Antibody side chains at the surface of an anti-sigma factor antagonist

The starting design was an antibody Fv that sat against a largely helical face of an anti-sigma factor antagonist from Bacillota. Its heavy chain met both helices and adjoining loops, while its light chain lay along helices rich in basic residues. All structures and changes in binding described here were predicted by computation, and none was seen in an experiment.

Target sequence: MQMNMTSFLQDKRLTIALKGEIDHHSAKDTMRIIGNKIDIYLPMVCVLDFRDVTFMDSSGIAIVIHAIRRMRELRGVVRVENVPPQPMKVLKASGMERIVVIEERSMAHEV

Starting design: VH: QVQLQQSGPRLVRPSQTLSLTCAISGDSVTSSGISWNWIRQSPSRGLEWLGYTSYSRRWKNDYAVSVKSRITVNPDTSRNQFTLQLNSVTPEDTALYYCARAYDYWFFDYWGQGTLVTVSS VL: QSALTQPASVSGSPGQSITISCTGTSSDIGAYDLVSWYQQHPDKAPKVLLYYDDIRRSGVSSRFSGSKSGNTASLTISGLQAEDQADYHCSSPAEDGSMVFGGGTKLTVL

Structure prediction before any mutation:
Amino acid sequence: MQMNMTSFLQDKRLTIALKGEIDHHSAKDTMRIIGNKIDIYLPMVCVLDFRDVTFMDSSGIAIVIHAIRRMRELRGVVRVENVPPQPMKVLKASGMERIVVIEERSMAHEV
Amino acid sequence: QVQLQQSGPRLVRPSQTLSLTCAISGDSVTSSGISWNWIRQSPSRGLEWLGYTSYSRRWKNDYAVSVKSRITVNPDTSRNQFTLQLNSVTPEDTALYYCARAYDYWFFDYWGQGTLVTVSS
Amino acid sequence: QSALTQPASVSGSPGQSITISCTGTSSDIGAYDLVSWYQQHPDKAPKVLLYYDDIRRSGVSSRFSGSKSGNTASLTISGLQAEDQADYHCSSPAEDGSMVFGGGTKLTVL
């Protein structure tokens, strides 16, 4: 399992950058860490940044759900940003775009 | 529609190996992010998860601590099925055995019909 | 492998609402948002009703709803009907990698 996370807070916006592969083992660890960071920083907006996610299977849907539930307790919102094509297919197939803002990774951001 | 069809013997002697097969239709044993599970049910212990096999870029297995030393769950891609082998059975292994598909690993959305296995001499 | 705690039985009359509790720990129900609920009629395999704590499986009546607070999940069935008479099981993944079930609750509709 090869998943790394970095985070930074600006004002009340917490960005959690995910890097590597998301499967059922890494999804469990990722949910635990995201919950802890939300509990520490108490943000109004939590951004899950998928830019460097190289693979995701359907077990990763739980990560997004977990963030949504934790932010609901703070009356805040979640955004899923910079999603590569493969993880986007998984997120769309699960219907996540109906309950959370999801933005594709844009090539323009890499110029 | 996904269907799971179980087969295997219903009587097994103590110390022998319990072997069950679950044939899959409407899905593939290699579907990414789906796990193929065995769960058993007895009056004394209720539902008890035993283990799975799953394909997510490679084959993975995980087993319940209570049976980990005795259990193997194997896929068969050519027949689109998976199997349970539980070694060294005792009468405490008497139960109704189910195979089940776990969507995204977290919940069991399709179940086989169940196979009642009795372990006795 | 830990079991989740459910009442052994509950009962209600047609048209009433009932709630079935499922209590675990901070290492299973409390660690995730992954509770699922199963209905099992006599001599039948379990059937998933709810997953991710409160999301209904397609085709499941809105009379079934779920909630979670801390380490306790709840299944609520409103407008009880005779066909709701069944066993109900809860489940959650645990941090140790296992999937754990509750002991089951027999619902009787009087």
């Amino acid at each position: 399992m090869q998943m790394n996370m970095t985070s930074f807070l600006q004002d009340k916006r917490l960005t959690i950058a995910l890097k590597g592969e998301i499967d059922h083992h890494s999804a469990k660890d990722t949910m635990r860490i995201i919950g802890n960071k939300i509990d520490i920083y108490l943000p109004m907006v939590c951004v899950l940044d998928f830019r460097d996610v190289t693979f995701m299977d359907s077990s990763g849907i739980a990560i997004v759900i977990h963030a949504i539930r934790r932010m609901r307790e703070l009356r805040g919102v979640v955004r899923v940003e910079n999603v590569p094509p493969q993880p986007m297919k998984v997120l769309k197939a699960s219907g996540m775009e109906r309950i959370v803002v999801i933005e594709e990774r844009s090539m323009a951001h890499e110029v | 529609q996904v269907q799971l069809q179980q087969s295997g013997p219903r009587l097994v002697r103590p110390s022998q190996t319990l072997s069950l097969t679950c044939a899959i239709s409407g899905d593939s044993v290699t579907s990414s992010g789906i796990s193929w599970n065995w769960i058993r049910q007895s009056p004394s212990r209720g539902l008890e998860w035993l283990g799975y096999t799953s394909y997510s870029r490679r084959w993975k297995n995980d087993y319940a601590v209570s049976v980990k030393s005795r259990i193997t769950v194997n896929p068969d891609t050519s027949r689109n099925q998976f199997t349970l082998q539980l070694n060294s059975v005792t009468p405490e292994d008497t139960a109704l055995y189910y195979c089940a598909r776990a969507y995204d690993y977290w919940f069991f959305d399709y179940w086989g019909q169940g196979t009642l296995v009795t372990v006795s001499s | 492998q830990s079991a989740l705690t459910q009442p052994a039985s509950v009962s209600g009359s047609p048209g009433q609402s009932i709630t079935i509790s499922c209590t675990g720990t901070s290492s299973d129900i409390g660690a995730y948002d992954l509770v699922s609920w199963y209905q099992q009629h006599p001599d039948k395999a379990p059937k998933v009703l709810l997953y991710y704590d409160d999301i209904r499986r397609s085709g499941v009546s809105s009379r079934f709803s779920g909630s979670k607070s801390g380490n306790t999940a709840s299944l609520t069935i409103s407008g009880l009907q005779a066909e709701d008479q069944a066993d109900y099981h809860c489940s959650s993944p645990a941090e140790d990698g296992s999937m754990v079930f509750g002991g089951g609750t027999k619902l009787t509709v009087l």

Residues were numbered sequentially along each chain, not by an antibody convention. Each mutant was made from the current lead, initially the starting design, and compared with it.

1. Glutamate in place of light-chain Leu34 came out far behind in the prediction. The leucine had rested against target Met31, and the mutant could not be placed reliably. A charge probably suited this nonpolar contact poorly.

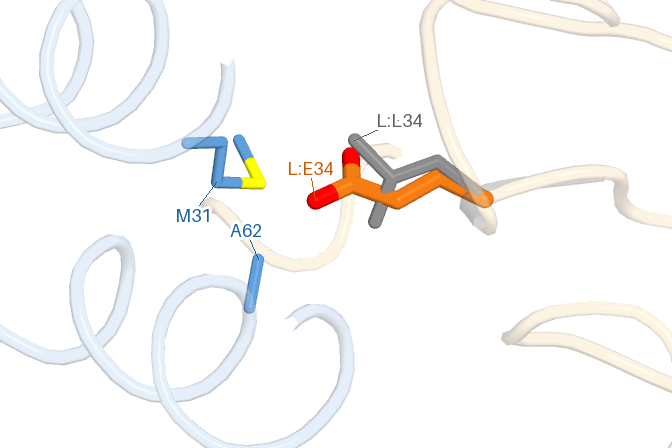
Light-chain Leu34 to glutamate, overlaid on the earlier pose near target Met31 and Ala62, with the old side chain gray, the new one orange and target residues blue. The close-ups each come from a single predicted structure, whose polar contacts are dashed; the description keeps to bonds found in a majority of the models.

2. Alanine in place of heavy-chain Asp104 was expected to reduce affinity greatly. The aspartate had lain against target Ser58, whereas the alanine mutant had no dependable pose. Losing a polar group beside the serine may have been responsible.

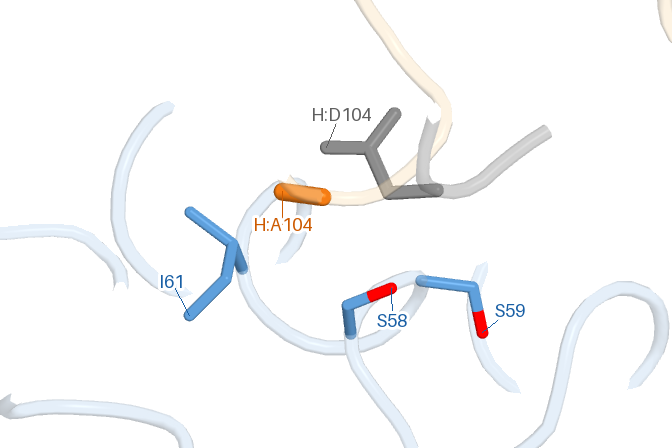
Heavy-chain Asp104 to alanine, with target Ser58, Ser59 and Ile61.

3. With serine in place of heavy-chain Trp106, the modelled interaction got much weaker. Tryptophan had touched target His24, Lys28, Met31, Ser59 and Ala62 and hydrogen-bonded to the Ser59 backbone. The new contacts were uncertain, but serine was presumably too small to span that surface.

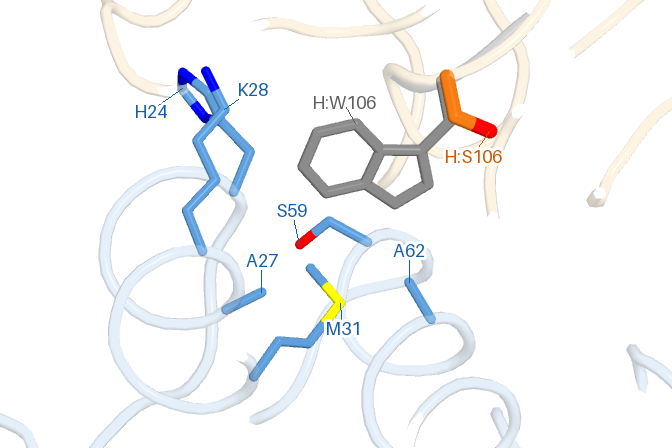
Heavy-chain Trp106 to serine, overlaid near target His24, Lys28, Met31 and Ser59.

4. Phenylalanine in place of heavy-chain Arg57 was far inferior by the score. Arginine had formed a salt bridge with target Glu21 and leaned on target Phe55. No clear pose emerged, and although a ring might replace the packing, it could not supply the charge.

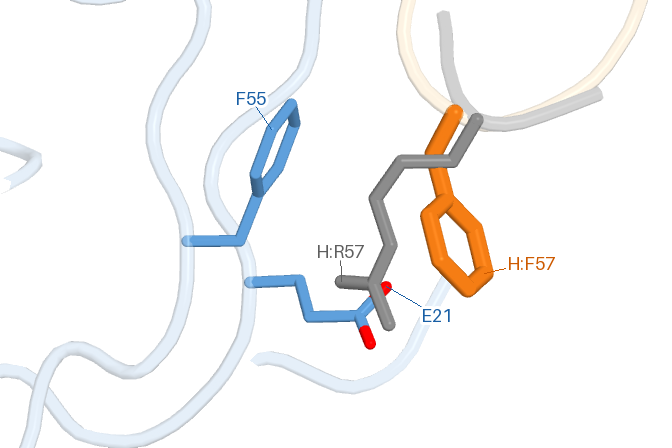
Heavy-chain Arg57 to phenylalanine, overlaid near target Glu21 and Phe55.

5. Lysine in place of light-chain Asp33 made the modelled interaction much weaker. Aspartate had hydrogen-bonded to target His66 and touched target Arg69. Lysine's position was unresolved, but this basic patch plausibly repelled it.

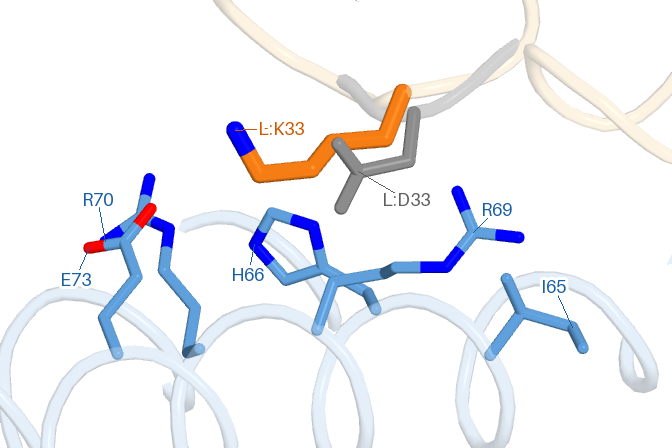
Light-chain Asp33 to lysine, overlaid near target His66, Arg69 and Arg70.

6. Phenylalanine in place of light-chain Tyr32 came out behind in the prediction. Tyrosine had packed against target Lys28, and the mutant's placement was uncertain. The hydroxyl seemed to matter, although that contact did not show why.

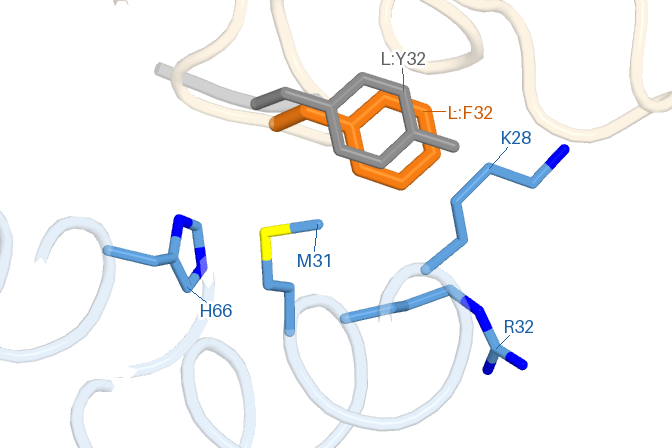
Light-chain Tyr32 to phenylalanine, with target Lys28, Met31 and Arg32.

7. Asparagine in place of light-chain Tyr32 was expected to reduce affinity sharply. It removed the ring that had met target Lys28 and left no trustworthy pose. Since phenylalanine had cost less, aromatic surface probably contributed here.

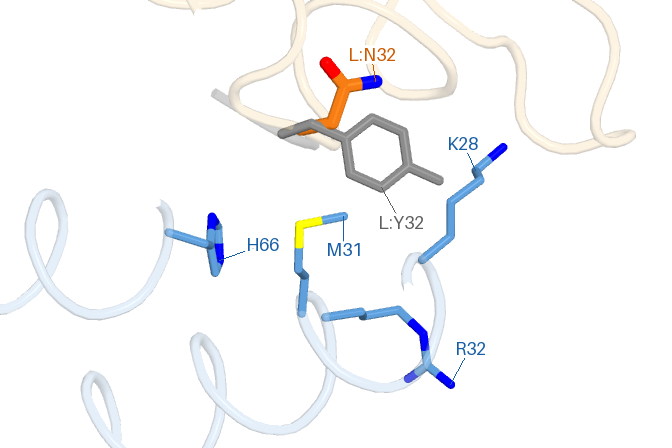
Light-chain Tyr32 to asparagine, with target Lys28, Met31 and Arg32.

8. Aspartate in place of light-chain Leu34 was far inferior by the score. As with glutamate, no reliable arrangement replaced the contact with target Met31. Acids of both lengths had now lost, suggesting a preference for nonpolar packing.

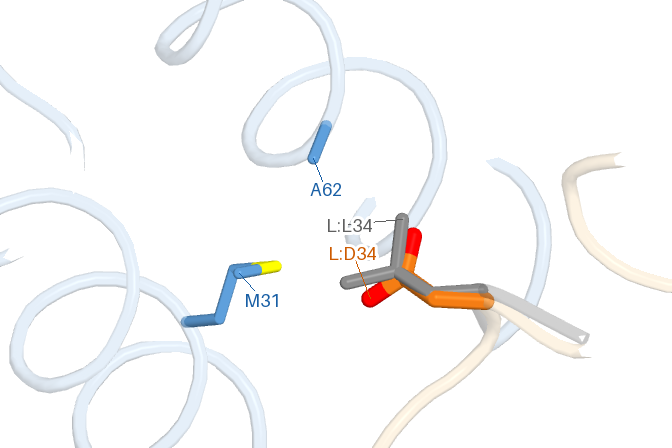
Light-chain Leu34 to aspartate, overlaid near target Met31 and Ala62.

9. With aspartate in place of light-chain Glu95, the modelled interaction got weaker. Glutamate had made a salt bridge with target Arg32. The new geometry was uncertain, but the edit kept the charge and removed one methylene, so reach was a likely cause.

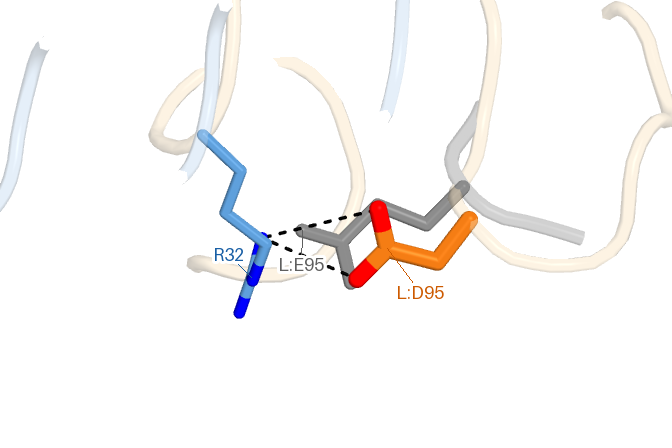
Light-chain Glu95 to aspartate, with target Arg32.

10. Glycine in place of heavy-chain Asp104 came out far behind in the prediction. No side chain remained to meet target Ser58, and the pose was undetermined. Extra loop flexibility may have added to the loss, though alanine had also fared badly.

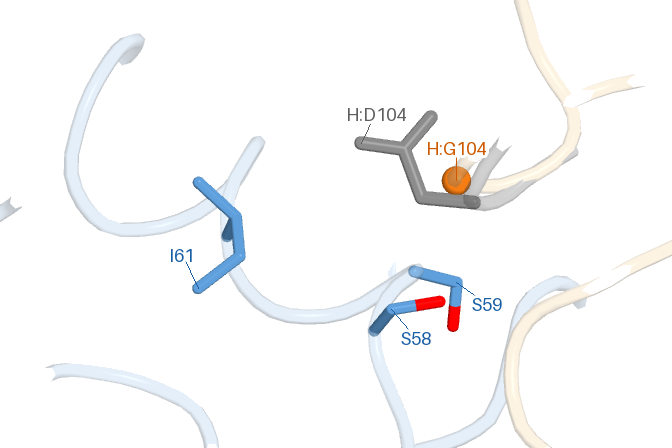
Heavy-chain Asp104 to glycine, overlaid near target Ser58, Ser59 and Ile61.

11. Glutamine in place of heavy-chain Asp104 was expected to reduce affinity greatly. This longer, neutral side chain gave no settled arrangement beside target Ser58. Together with alanine and glycine, it suggested that aspartate's size, charge or both mattered beyond simple polarity.

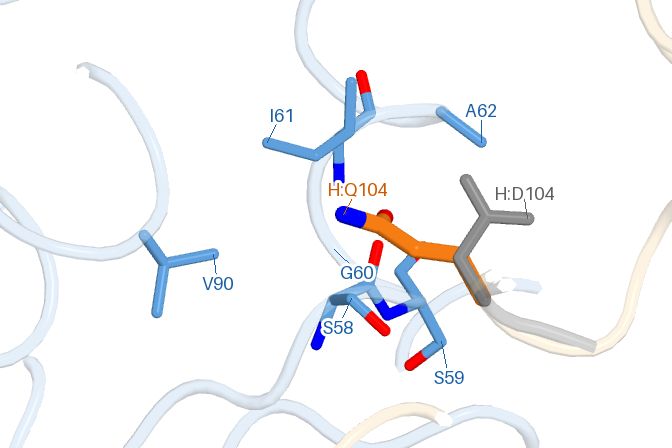
Heavy-chain Asp104 to glutamine, overlaid near target Ser58, Ser59 and Ile61.

12. Phenylalanine in place of heavy-chain Tyr105 was far inferior by the score. Tyrosine had nestled against target His24 and Ser59, and the mutant could not be positioned with confidence. Those contacts did not explain why deleting a hydroxyl cost so much.

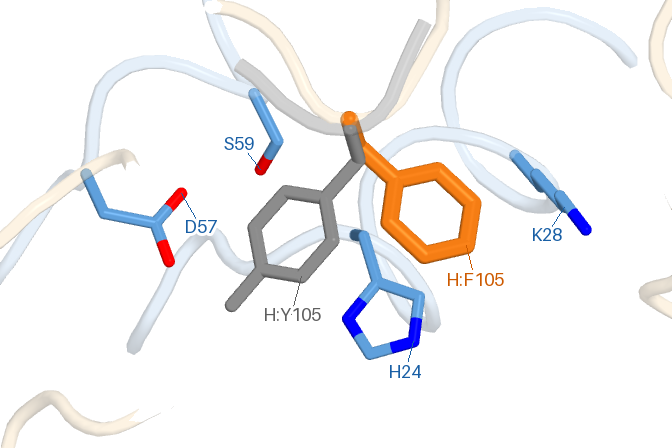
Heavy-chain Tyr105 to phenylalanine, overlaid near target His24, Asp57 and Ser59.

13. Tryptophan in place of light-chain Tyr32 came out behind in the prediction. Whether it still met target Lys28 was unclear. Like phenylalanine, it cost less than asparagine, implying that another aromatic ring could stand in for tyrosine only partly.

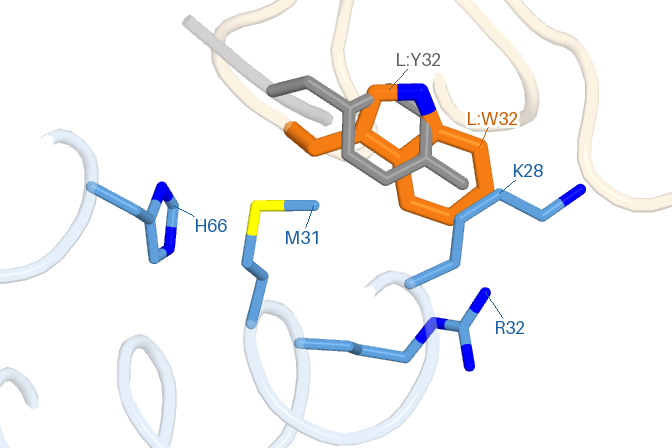
Light-chain Tyr32 to tryptophan, with target Lys28, Met31 and Arg32.

14. Aspartate in place of light-chain Gly97 was expected to enhance affinity, and this mutant became the current lead. Glycine had only grazed target Lys28, whereas aspartate hydrogen-bonded to it through its own backbone. Hydrogen bonds also appeared from heavy-chain Asp104 to target Ser58 and from light-chain Tyr32 to target Arg32. The acid may have complemented the nearby positive charge and helped seat the loops.

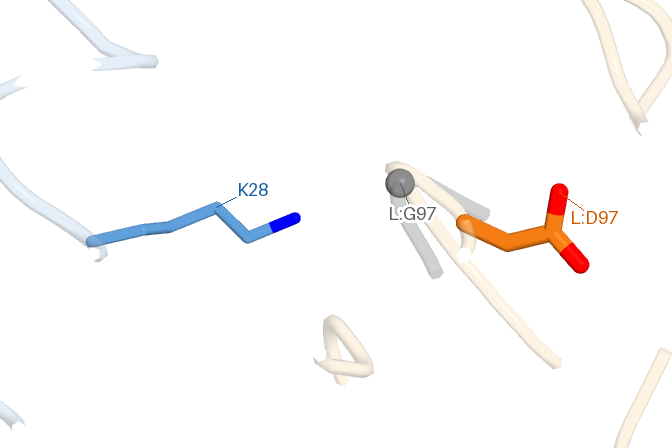
Light-chain Gly97 to aspartate, with target Lys28.

15. With aspartate in place of heavy-chain Ser32, the modelled interaction got stronger, and the edit was carried forward. Serine had brushed target Phe55, Asp57 and Ser58. Aspartate made no persistent contact, and heavy-chain Ser56 lost its hydrogen bond to target Asp57, so the contacts left the gain unexplained.

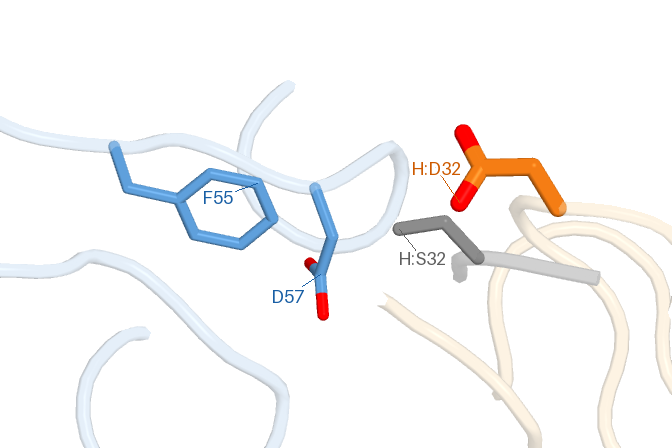
Heavy-chain Ser32 to aspartate, with target Phe55 and Asp57.

16. Tyrosine in place of light-chain Asp33 came out ahead in the prediction and joined the current lead. Aspartate had hydrogen-bonded to target His66 and touched Arg69. Tyrosine lay against target His66, Arg69 and Arg70 and hydrogen-bonded to Arg70 and Glu73. A broad ring with a polar tip apparently outweighed the loss of the salt bridge between light-chain Asp53 and target Arg69.

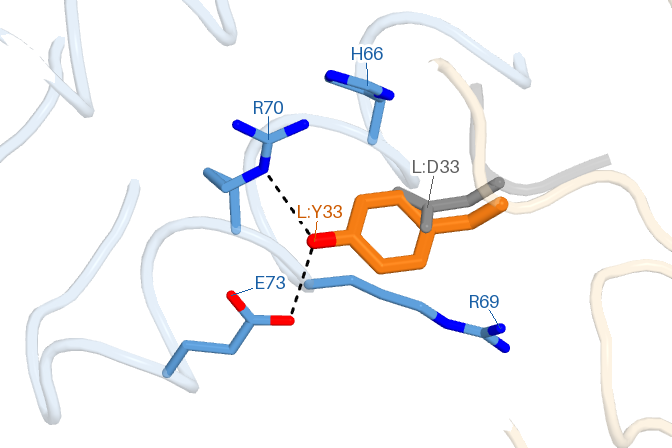
Light-chain Asp33 to tyrosine, with target His66, Arg69, Arg70 and Glu73.

17. Tyrosine in place of light-chain Asp54 was far inferior by the score and was not kept. A salt bridge with target Arg69 gave way to packing alone, and heavy-chain Trp106 lost its hydrogen bond to the target Ser59 backbone. Having already lost one acidic partner, that arginine probably depended on this one.

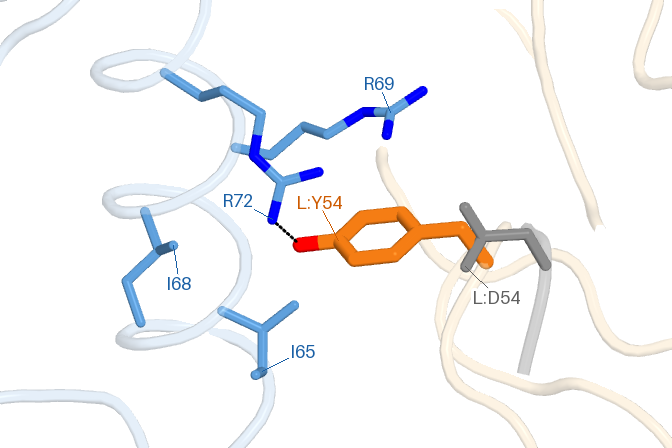
Light-chain Asp54 to tyrosine, with target Ile65, Arg69 and Arg72.

The best design overall was mutant 16, which combined light-chain Asp97, heavy-chain Asp32 and light-chain Tyr33. It came out far ahead of the starting design in the prediction, and its interface was modelled with confidence.

Final design: VH: QVQLQQSGPRLVRPSQTLSLTCAISGDSVTSDGISWNWIRQSPSRGLEWLGYTSYSRRWKNDYAVSVKSRITVNPDTSRNQFTLQLNSVTPEDTALYYCARAYDYWFFDYWGQGTLVTVSS VL: QSALTQPASVSGSPGQSITISCTGTSSDIGAYYLVSWYQQHPDKAPKVLLYYDDIRRSGVSSRFSGSKSGNTASLTISGLQAEDQADYHCSSPAEDDSMVFGGGTKLTVL

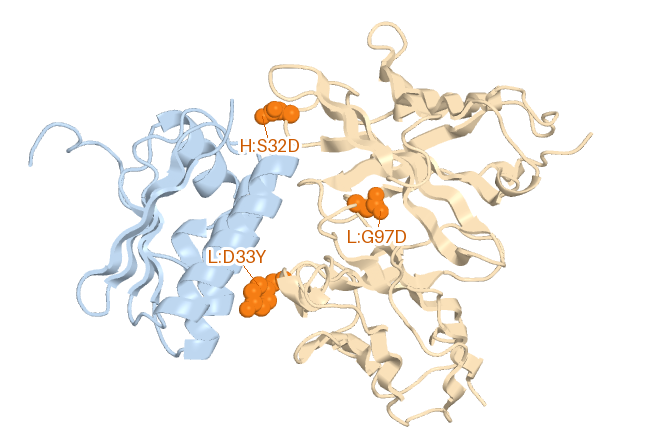
The final complex, with the target pale blue, the binder pale orange and side chains that differ from the start as orange spheres.

On the heavy chain, the predictions favored a large aromatic, Trp106, spanning the target's helices, with Tyr105 against target His24 and Ser59 and the short acid Asp104 at target Ser58. They also favored positive charge toward the target's acidic loop, where heavy-chain Arg57 met target Glu21. Heavy-chain Arg58 and Lys60 formed salt bridges with that loop too, but were never varied. Heavy-chain Asp32 was preferred without a clear structural reason.

On the light chain, the predictions favored nonpolar Leu34 at target Met31, Tyr32 beside target Lys28, and Tyr33 across the target helix from His66 to Glu73. Acids were preferred opposite the target's basic residues: light-chain Asp54 at target Arg69, the longer Glu95 at target Arg32, and Asp97 near target Lys28. The changes to avoid, by these predictions, were acids at the methionine contact, lysine beside the target's arginines, shortened or neutralized salt-bridge partners, and removal of the rings or hydroxyls of the interface aromatics tested.